# Editing a nanobody against a bacterial DUF503 protein

Target, a bacterial protein containing DUF503: MGMVIGFGTISLRLPENNTLKGKRKIIKSILGKMKNTFNVSAAEVDYNDVHRKAEIGFSMVGNETGHINSKMDKLINMVDDSGIAELIDTQIEIMHC

Starting nanobody, numbered sequentially along the chain: QVQLVESGGGLVQAGGSLRLSCAASGFSRRIILMGWYRQAPGKEREFVAAIIVIDDSTYYADSVKGRFTISRDNAKNTVYLQMNSLKPEDTAVYYCAVGSIDRSSGGKFQWYWGQGTQVTVSS

Backbone model:
Amino acid sequence: MGMVIGFGTISLRLPENNTLKGKRKIIKSILGKMKNTFNVSAAEVDYNDVHRKAEIGFSMVGNETGHINSKMDKLINMVDDSGIAELIDTQIEIMHC
Amino acid sequence: QVQLVESGGGLVQAGGSLRLSCAASGFSRRIILMGWYRQAPGKEREFVAAIIVIDDSTYYADSVKGRFTISRDNAKNTVYLQMNSLKPEDTAVYYCAVGSIDRSSGGKFQWYWGQGTQVTVSS
């Protein structure tokens, strides 16, 4: 059983947000929670200058595909349940090393 | 539109070094990872190294750890594989791989592969 990398993107809409400063505060909070709860690499990867949208990329590593899938599902559910951003879409993939 | 251009392969004596390059063009801003795979004659394609674009985390196959280093140049959208202390068993065609998401928010993850560059290590 080798190394498994799970990665993907989460597309968000911020319908109530009117400023880039406000967006950065919201996204910083979401990124912090992802990193602290799931020990993942995460950053905003698109729409950086668009105040009502964000694309967050993430990656995590493990040694078992089922575990990585479960962890990604939990991470996505946490973001969806946050209440401060609307989840539009997710894309995920598993790489076996 | 999407292009991966590999270079740097060749013939080298055991113990020598080579540096492979892969220039990626035509991609959206959603490149997620870049890496290298290799395939020796009569064998399955195997993972060599990967770098995660988000934070430059790197991963290596056990057979190359300590000898190979993957890196990238964000300004040029280029990934490198520095191959040191080469062994005859490193002989293979080396393929650049890029994992990317379409520009649309509903797009799918896609793998893109280079044509490959031959690395031959003589004993």
């Amino acid at each position: 059983m080798g190394m498994v990398i799970g990665f993907g993107t989460i597309s968000l809409r911020l319908p109530e947000n009117n400023t880039l400063k406000g967006k950065r505060k919201i996204i910083k909070s979401i990124l912090g929670k992802m990193k602290n709860t799931f020990n993942v690499s995460a950053a905003e990867v698109d729409y950086n200058d668009v105040h009502r949208k964000a694309e967050i990329g993430f990656s995590m590593v493990g040694n078992e595909t089922g575990h990585i899938n479960s962890k990604m599902d939990k991470l996505i559910n946490m973001v969806d349940d946050s209440g401060i951003a609307e989840l539009i879409d997710t894309q995920i993939e598993i790489m076996h090393c | 539109q999407v292009q991966l251009v590999e270079s740097g392969g060749g013939l080298v004596q055991a113990g020598g070094s080579l540096r492979l390059s892969c220039a990626a063009s035509g991609f959206s801003r959603r490149i997620i990872l870049m890496g290298w795979y290799r395939q020796a004659p009569g064998k399955e394609r195997e993972f060599v190294a990967a770098i995660i674009v988000i934070d430059d985390s790197t991963y290596y196959a056990d057979s190359v750890k300590g000898r190979f280093t993957i890196s990238r140049d964000n300004a040029k959208n280029t990934v490198y594989l520095q191959m040191n202390s080469l062994k005859p068993e490193d002989t293979a065609v080396y393929y650049c791989a890029v994992g990317s998401i379409d520009r649309s928010s509903g797009g799918k993850f896609q793998w893109y592969w280079g044509q490959g560059t031959q690395v031959t290590v003589s004993s």

All structures and binding outcomes here are computed predictions, not laboratory measurements.

## Round 1: Ile54Val/Tyr59Lys

In the binder's CDR2, Ile54 rests against target Ala43, Gly57 and Phe58, and Tyr59 covers target Met3, Ile5 and Val61. With Ile54Val/Tyr59Lys, predicted binding comes out weaker than for the starting design, which remains the running best. The variant has no reliable pose. Both edits plausibly reduce hydrophobic cover, but their effects cannot be separated.

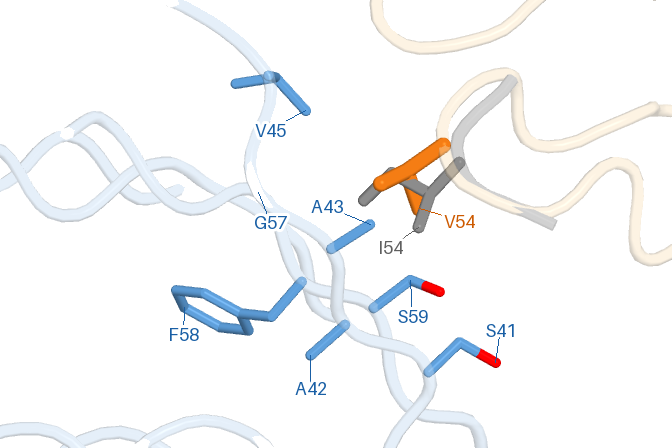
Ile54Val near target Ala43, Gly57 and Phe58, with the old side chain gray, the new one orange and target residues blue. The close-ups each come from a single predicted structure, whose polar contacts are dashed; the text goes by what most predictions agree on, which may be fewer bonds.

## Round 2: Arg30Tyr

CDR1 Arg30 forms a salt bridge with target Glu55. Following Arg30Tyr, the binder is predicted to bind more strongly, and the edit is kept. Tyrosine lies against target Val45 and Asp46, while binder Trp111 gains contact with target Phe7. A ring over Val45 seems worth more than the salt bridge.

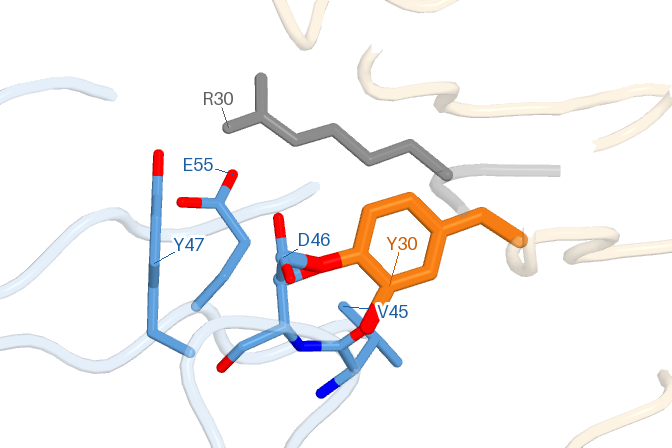
Arg30Tyr with target Val45, Asp46, Tyr47 and Glu55.

## Round 3: Ser105Leu

CDR3 Ser105 has no consistent contact with the target. According to the prediction, the Ser105Leu variant binds about as well as the running best, so serine stays. Leucine finds no lasting partner either, which probably explains the indifference.

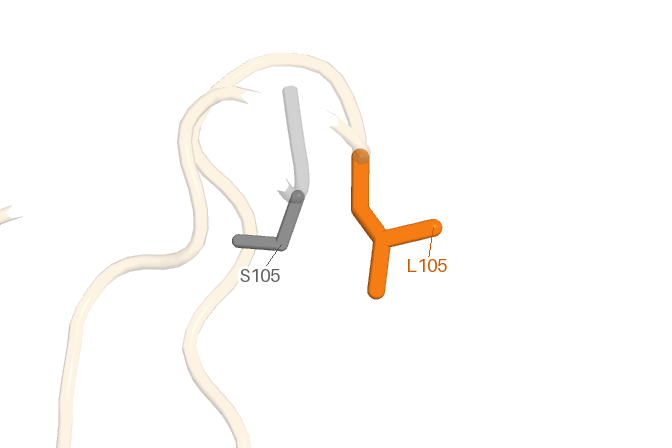
Ser105Leu, with the old binder overlaid on the new pose and no target residue close enough to draw.

## Round 4: Gly99Val

CDR3 Gly99 makes no stable target contact. With Gly99Val, computed binding comes out stronger than for the running best, and valine is carried forward. It meets target Phe7, likely filling space that glycine leaves empty. Binder Trp111 trades its Phe7 contact for a hydrogen bond to target Glu93, and binder Phe109 gains target Gly8 and Gln91.

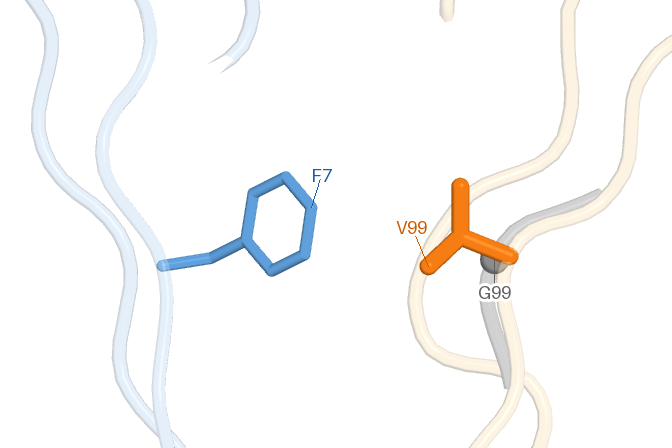
Gly99Val with target Phe7.

## Round 5: Ile52Gln

CDR2 Ile52 only grazes target Ile5 and Ser59. Following Ile52Gln, the binder is expected to bind more weakly, and isoleucine stays. Glutamine hydrogen-bonds to target Ser59, but that may not repay the cost of drawing a polar amide out of water.

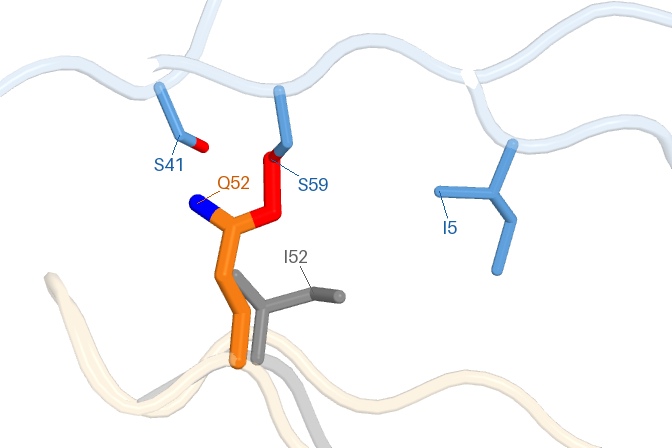
Ile52Gln with target Ile5, Ser41 and Ser59.

## Round 6: Val99Gln

Binder Val99 sits against target Phe7. According to the prediction, the Val99Gln variant binds worse than the running best and is dropped. Glutamine still reaches Phe7, and binder Gly107 gains a backbone hydrogen bond to target Gln91. Since valine outperforms both glycine and glutamine, the site appears to prefer compact, nonpolar bulk.

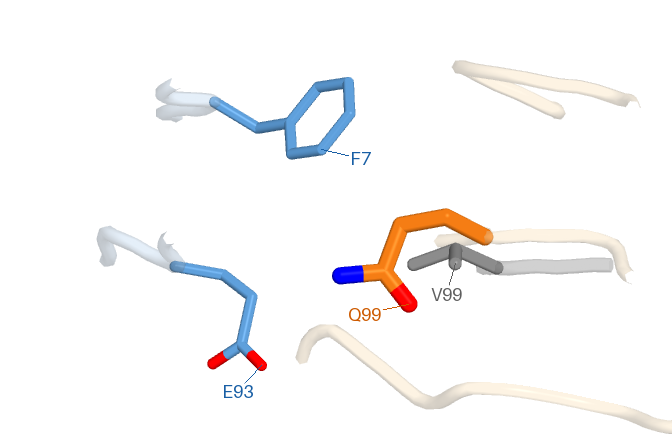
Val99Gln with target Phe7 and Glu93.

## Round 7: Asp102Pro/Gly107Ser

In CDR3, Asp102 has no lasting target contact and Gly107 just brushes target Gln91. With Asp102Pro/Gly107Ser, predicted binding comes out far stronger than for the running best, and both edits are kept. Pro102 leans on Gln91, while Ser107 still only skims it. Binder Ile101 gains target Val45, and binder Ser105 and the Gly106 backbone hydrogen-bond to target Asp89. The loop may be settling into a better-fitting shape, though this round cannot assign credit to either edit.

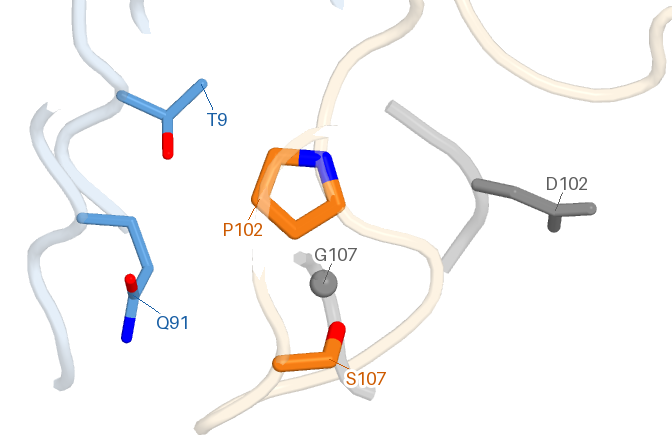
Asp102Pro/Gly107Ser with target Thr9 and Gln91, the old binder overlaid on the new pose.

## Round 8: Leu33Val

CDR1 Leu33 touches target Met95. Following Leu33Val, modelled binding is about as strong as before, and leucine stays. Valine contacts target Phe7 and Met95, while binder Phe47 loses target Met3 and binder Ile52 loses target Ser59. Either aliphatic side chain seems adequate.

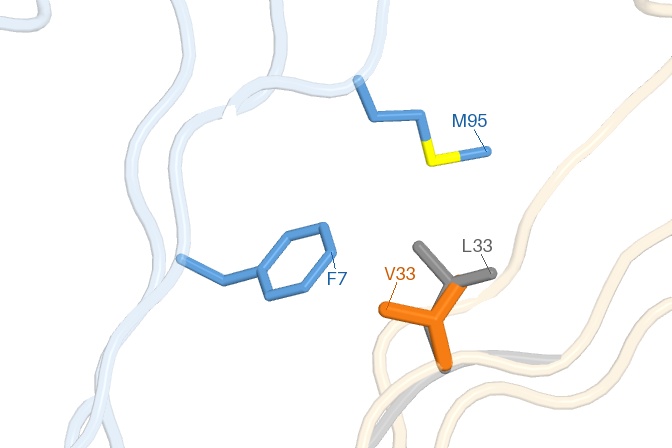
Leu33Val with target Phe7 and Met95.

## Round 9: Ile101Arg

CDR3 Ile101 lies across target Thr9 and Val45. According to the prediction, the Ile101Arg variant binds far worse than the running best and is discarded. Arginine hydrogen-bonds to Thr9 and forms salt bridges with target Glu55 and Asp89. However, it leaves Val45, and the binder's Pro102 and Ser105 lose target Gln91 and Asp89, respectively. The charge pairs apparently cannot replace nonpolar packing and a well-seated loop.

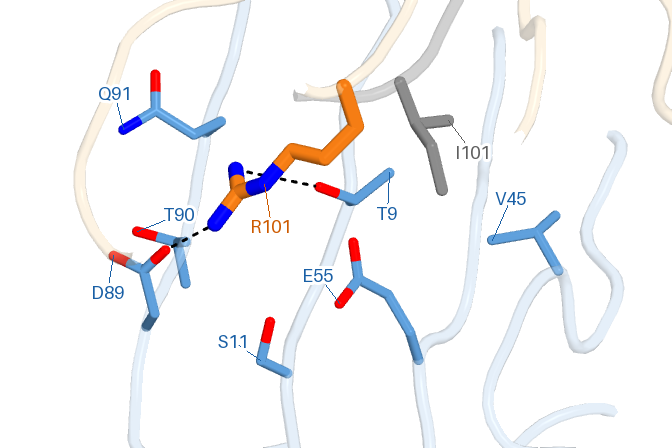
Ile101Arg with target Thr9, Val45, Glu55, Asp89 and Gln91.

## Round 10: Ile32Phe

CDR1 Ile32 contacts target Phe7. With Ile32Phe, computed binding comes out weaker than for the running best, so isoleucine stays. The ring meets target Thr9 instead. Binder Arg103 gains a salt bridge to target Asp46, but the binder's Phe47, Ile52 and Ile101 each lose contact at their own sites, suggesting that the extra bulk shifts the interface.

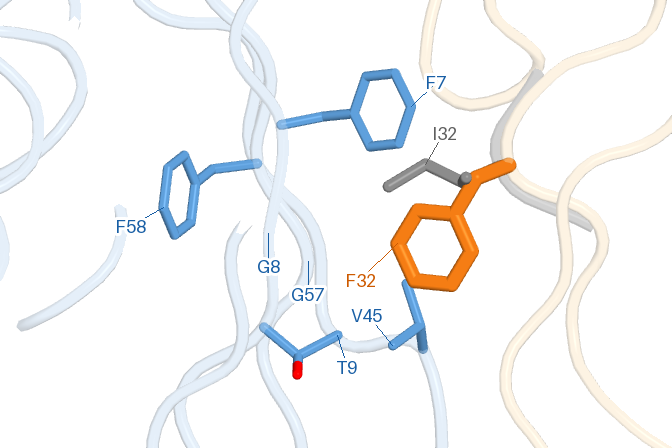
Ile32Phe with target Phe7, Thr9, Val45 and Gly57.

## Round 11: Leu33Val/Ile101Arg

Binder Leu33 touches target Met95, and binder Ile101 covers target Thr9 and Val45. Following Leu33Val/Ile101Arg, the binder is predicted to bind more weakly, and neither edit is kept. Val33 meets target Phe7 and Met95, while Arg101 again exchanges Val45 for salt bridges to target Glu55 and Asp89. The single edits point to arginine as the cause, although the decline is milder than with arginine alone.

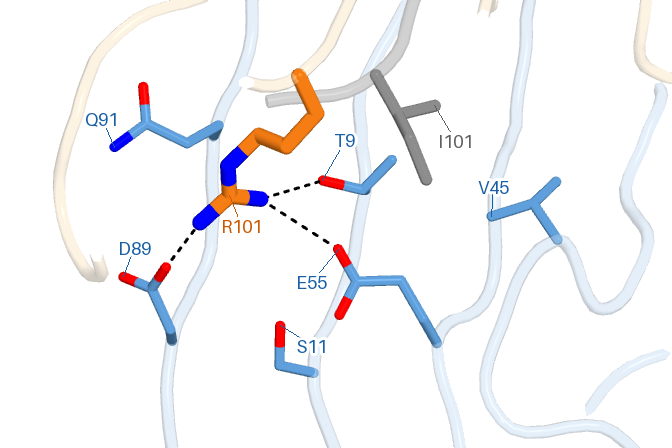
Ile101Arg with target Thr9, Val45, Glu55, Asp89 and Gln91.

## Round 12: Pro102Asp

Binder Pro102 rests on target Gln91. According to the prediction, the Pro102Asp variant binds far worse than the running best, and proline stays. Aspartate finds no stable partner, binder Ile101 loses target Val45, and binder Ser105 loses its bond to target Asp89. Because binder Ser107 is still present, this isolates proline as important to the round 7 gain, perhaps because it restrains the loop.

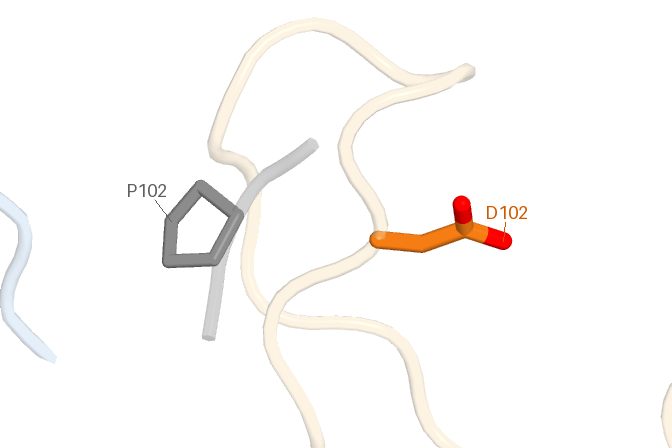
Pro102Asp, with the old binder overlaid on the new pose and no target residue close enough to draw.

## Round 13: Tyr30Lys

Binder Tyr30 lies against target Val45. With Tyr30Lys, predicted binding comes out weaker than for the running best, and the edit is dropped. Lysine still reaches Val45, but binder Ile32 loses target Phe7. A flexible, charged chain probably supports this region less well than a flat ring.

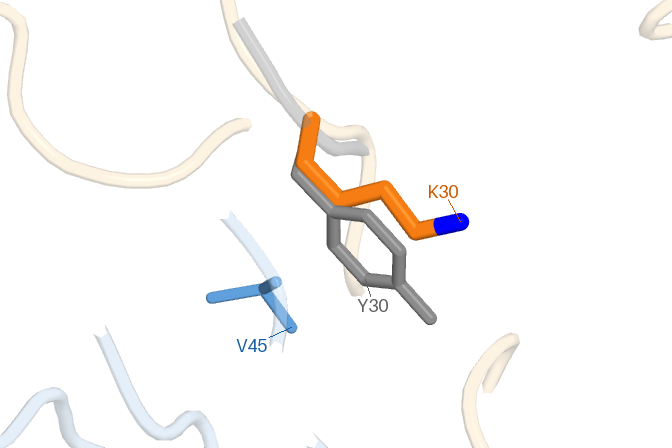
Tyr30Lys with target Val45.

## Round 14: Asp55Ser

CDR2 Asp55 hydrogen-bonds to target Ser41. Following Asp55Ser, the binder is expected to bind more weakly, so aspartate stays. Serine makes a hydrogen bond to the same partner, so the contacts do not explain the decline.

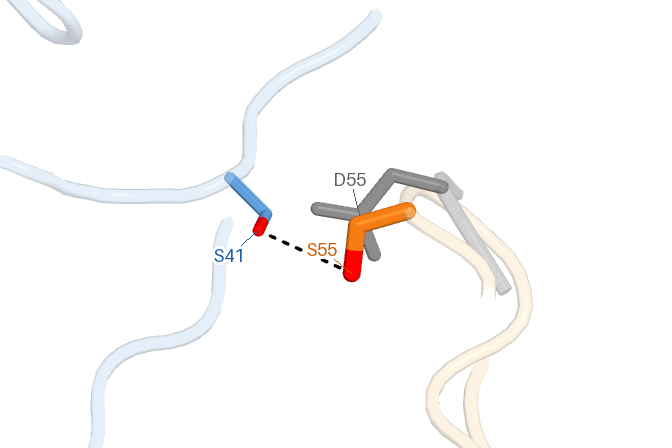
Asp55Ser with target Ser41.

## Round 15: Tyr30Arg

This edit returns binder Tyr30, on target Val45, to its starting residue. According to the prediction, the Tyr30Arg variant binds far worse than the running best and is discarded. Arginine touches Val45 without recovering its salt bridge to target Glu55, and binder Ile101 loses Val45. Tyrosine's advantage over both basic residues may lie in supporting neighboring contacts.

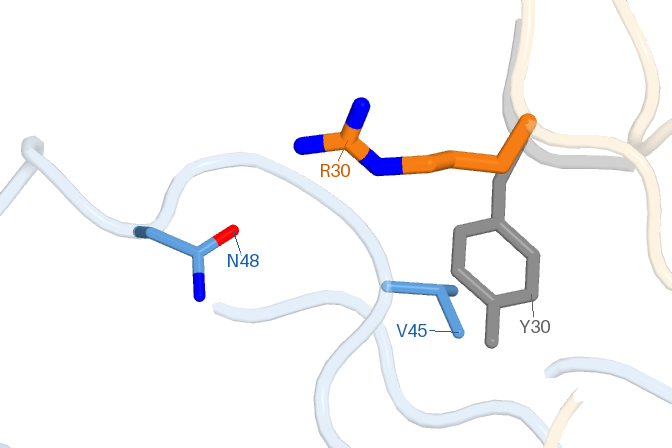
Tyr30Arg with target Val45 and Asn48.

## Round 16: Phe109Ile

CDR3 Phe109 spans target Phe7, Gly8 and Thr9 on one strand and Gln91, Ile92 and Glu93 on another. With Phe109Ile, computed binding comes out far weaker than for the running best, and phenylalanine stays. Isoleucine retains only Gly8 and Gln91, adding a backbone hydrogen bond to the latter. Binder Pro102 loses Gln91, and the loop's hydrogen bonds to target Asp89 disappear. The broad ring likely anchors CDR3, exploiting the room over side-chain-free Gly8.

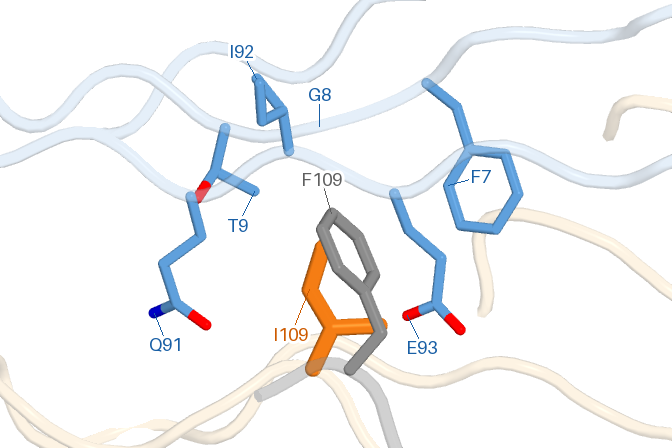
Phe109Ile with target Phe7, Gly8, Thr9, Gln91, Ile92 and Glu93.

## Round 17: Ser105Leu/Lys108Glu

Binder Ser105 now hydrogen-bonds to target Asp89, and binder Lys108 lightly touches target Gln91. Following Ser105Leu/Lys108Glu, modelled binding is about as strong as before, and neither edit is kept. Leucine rests against Asp89, glutamate remains peripheral, and binder Tyr37 gains target Met95. Both positions seem tolerant, though opposing effects could cancel.

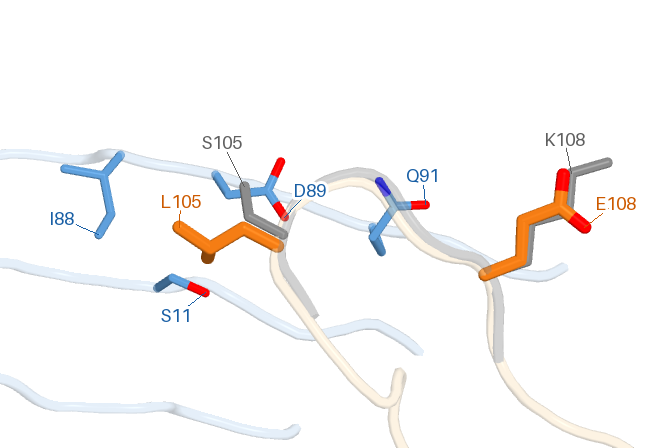
Ser105Leu/Lys108Glu with target Ser11, Ile88, Asp89 and Gln91.

## Round 18: Ile32Phe/Ser104Gly

Binder Ile32 contacts target Phe7, while CDR3 Ser104 has no regular partner. According to the prediction, the Ile32Phe/Ser104Gly variant binds far worse than the running best and is dropped. Phe32 moves to target Thr9 and Gly57, and the losses at binder Phe47, Ile52 and Ile101 recur. Gly104 makes no stable contact. The decline exceeds that with Ile32Phe alone, perhaps because glycine loosens the loop.

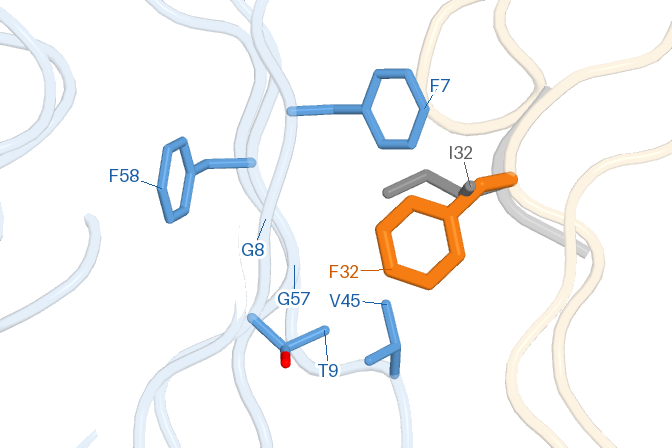
Ile32Phe with target Phe7, Thr9, Val45 and Gly57.

## The final design

The overall best comes from round 7 and carries Arg30Tyr/Gly99Val/Asp102Pro/Gly107Ser. It is predicted to bind far better than the start, with a confidently modelled interface.

Final sequence: QVQLVESGGGLVQAGGSLRLSCAASGFSRYIILMGWYRQAPGKEREFVAAIIVIDDSTYYADSVKGRFTISRDNAKNTVYLQMNSLKPEDTAVYYCAVVSIPRSSGSKFQWYWGQGTQVTVSS

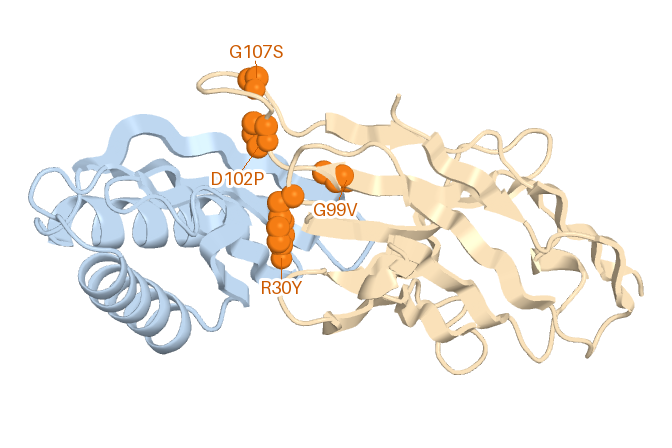
The final complex, with the target pale blue, the binder pale orange and side chains that differ from the start as orange spheres.

## What this target wants

The predictions favor close, largely nonpolar cover of the target's strands. Around target Phe7, they favor a broad aromatic ring at binder position 109 and compact aliphatic residues at 32 and 99. Target Val45 is best covered by binder Tyr30 and Ile101. Proline at binder position 102 is favored beside target Gln91, probably helping to seat CDR3.

On the CDR2 side, the predictions favor keeping binder Ile52 by target Ser59 and Asp55 by target Ser41. Binder Ile54 and Tyr59, tested only together, are also best retained. Binder position 33 accepts leucine or valine, and 105 and 108 appear flexible in what they allow.

The edits to avoid are basic residues at binder positions 30 and 101, glutamine at 52 or 99, phenylalanine at 32, aspartate at 102 and isoleucine at 109. In these predictions, a new salt bridge or hydrogen bond does not make up for displaced packing.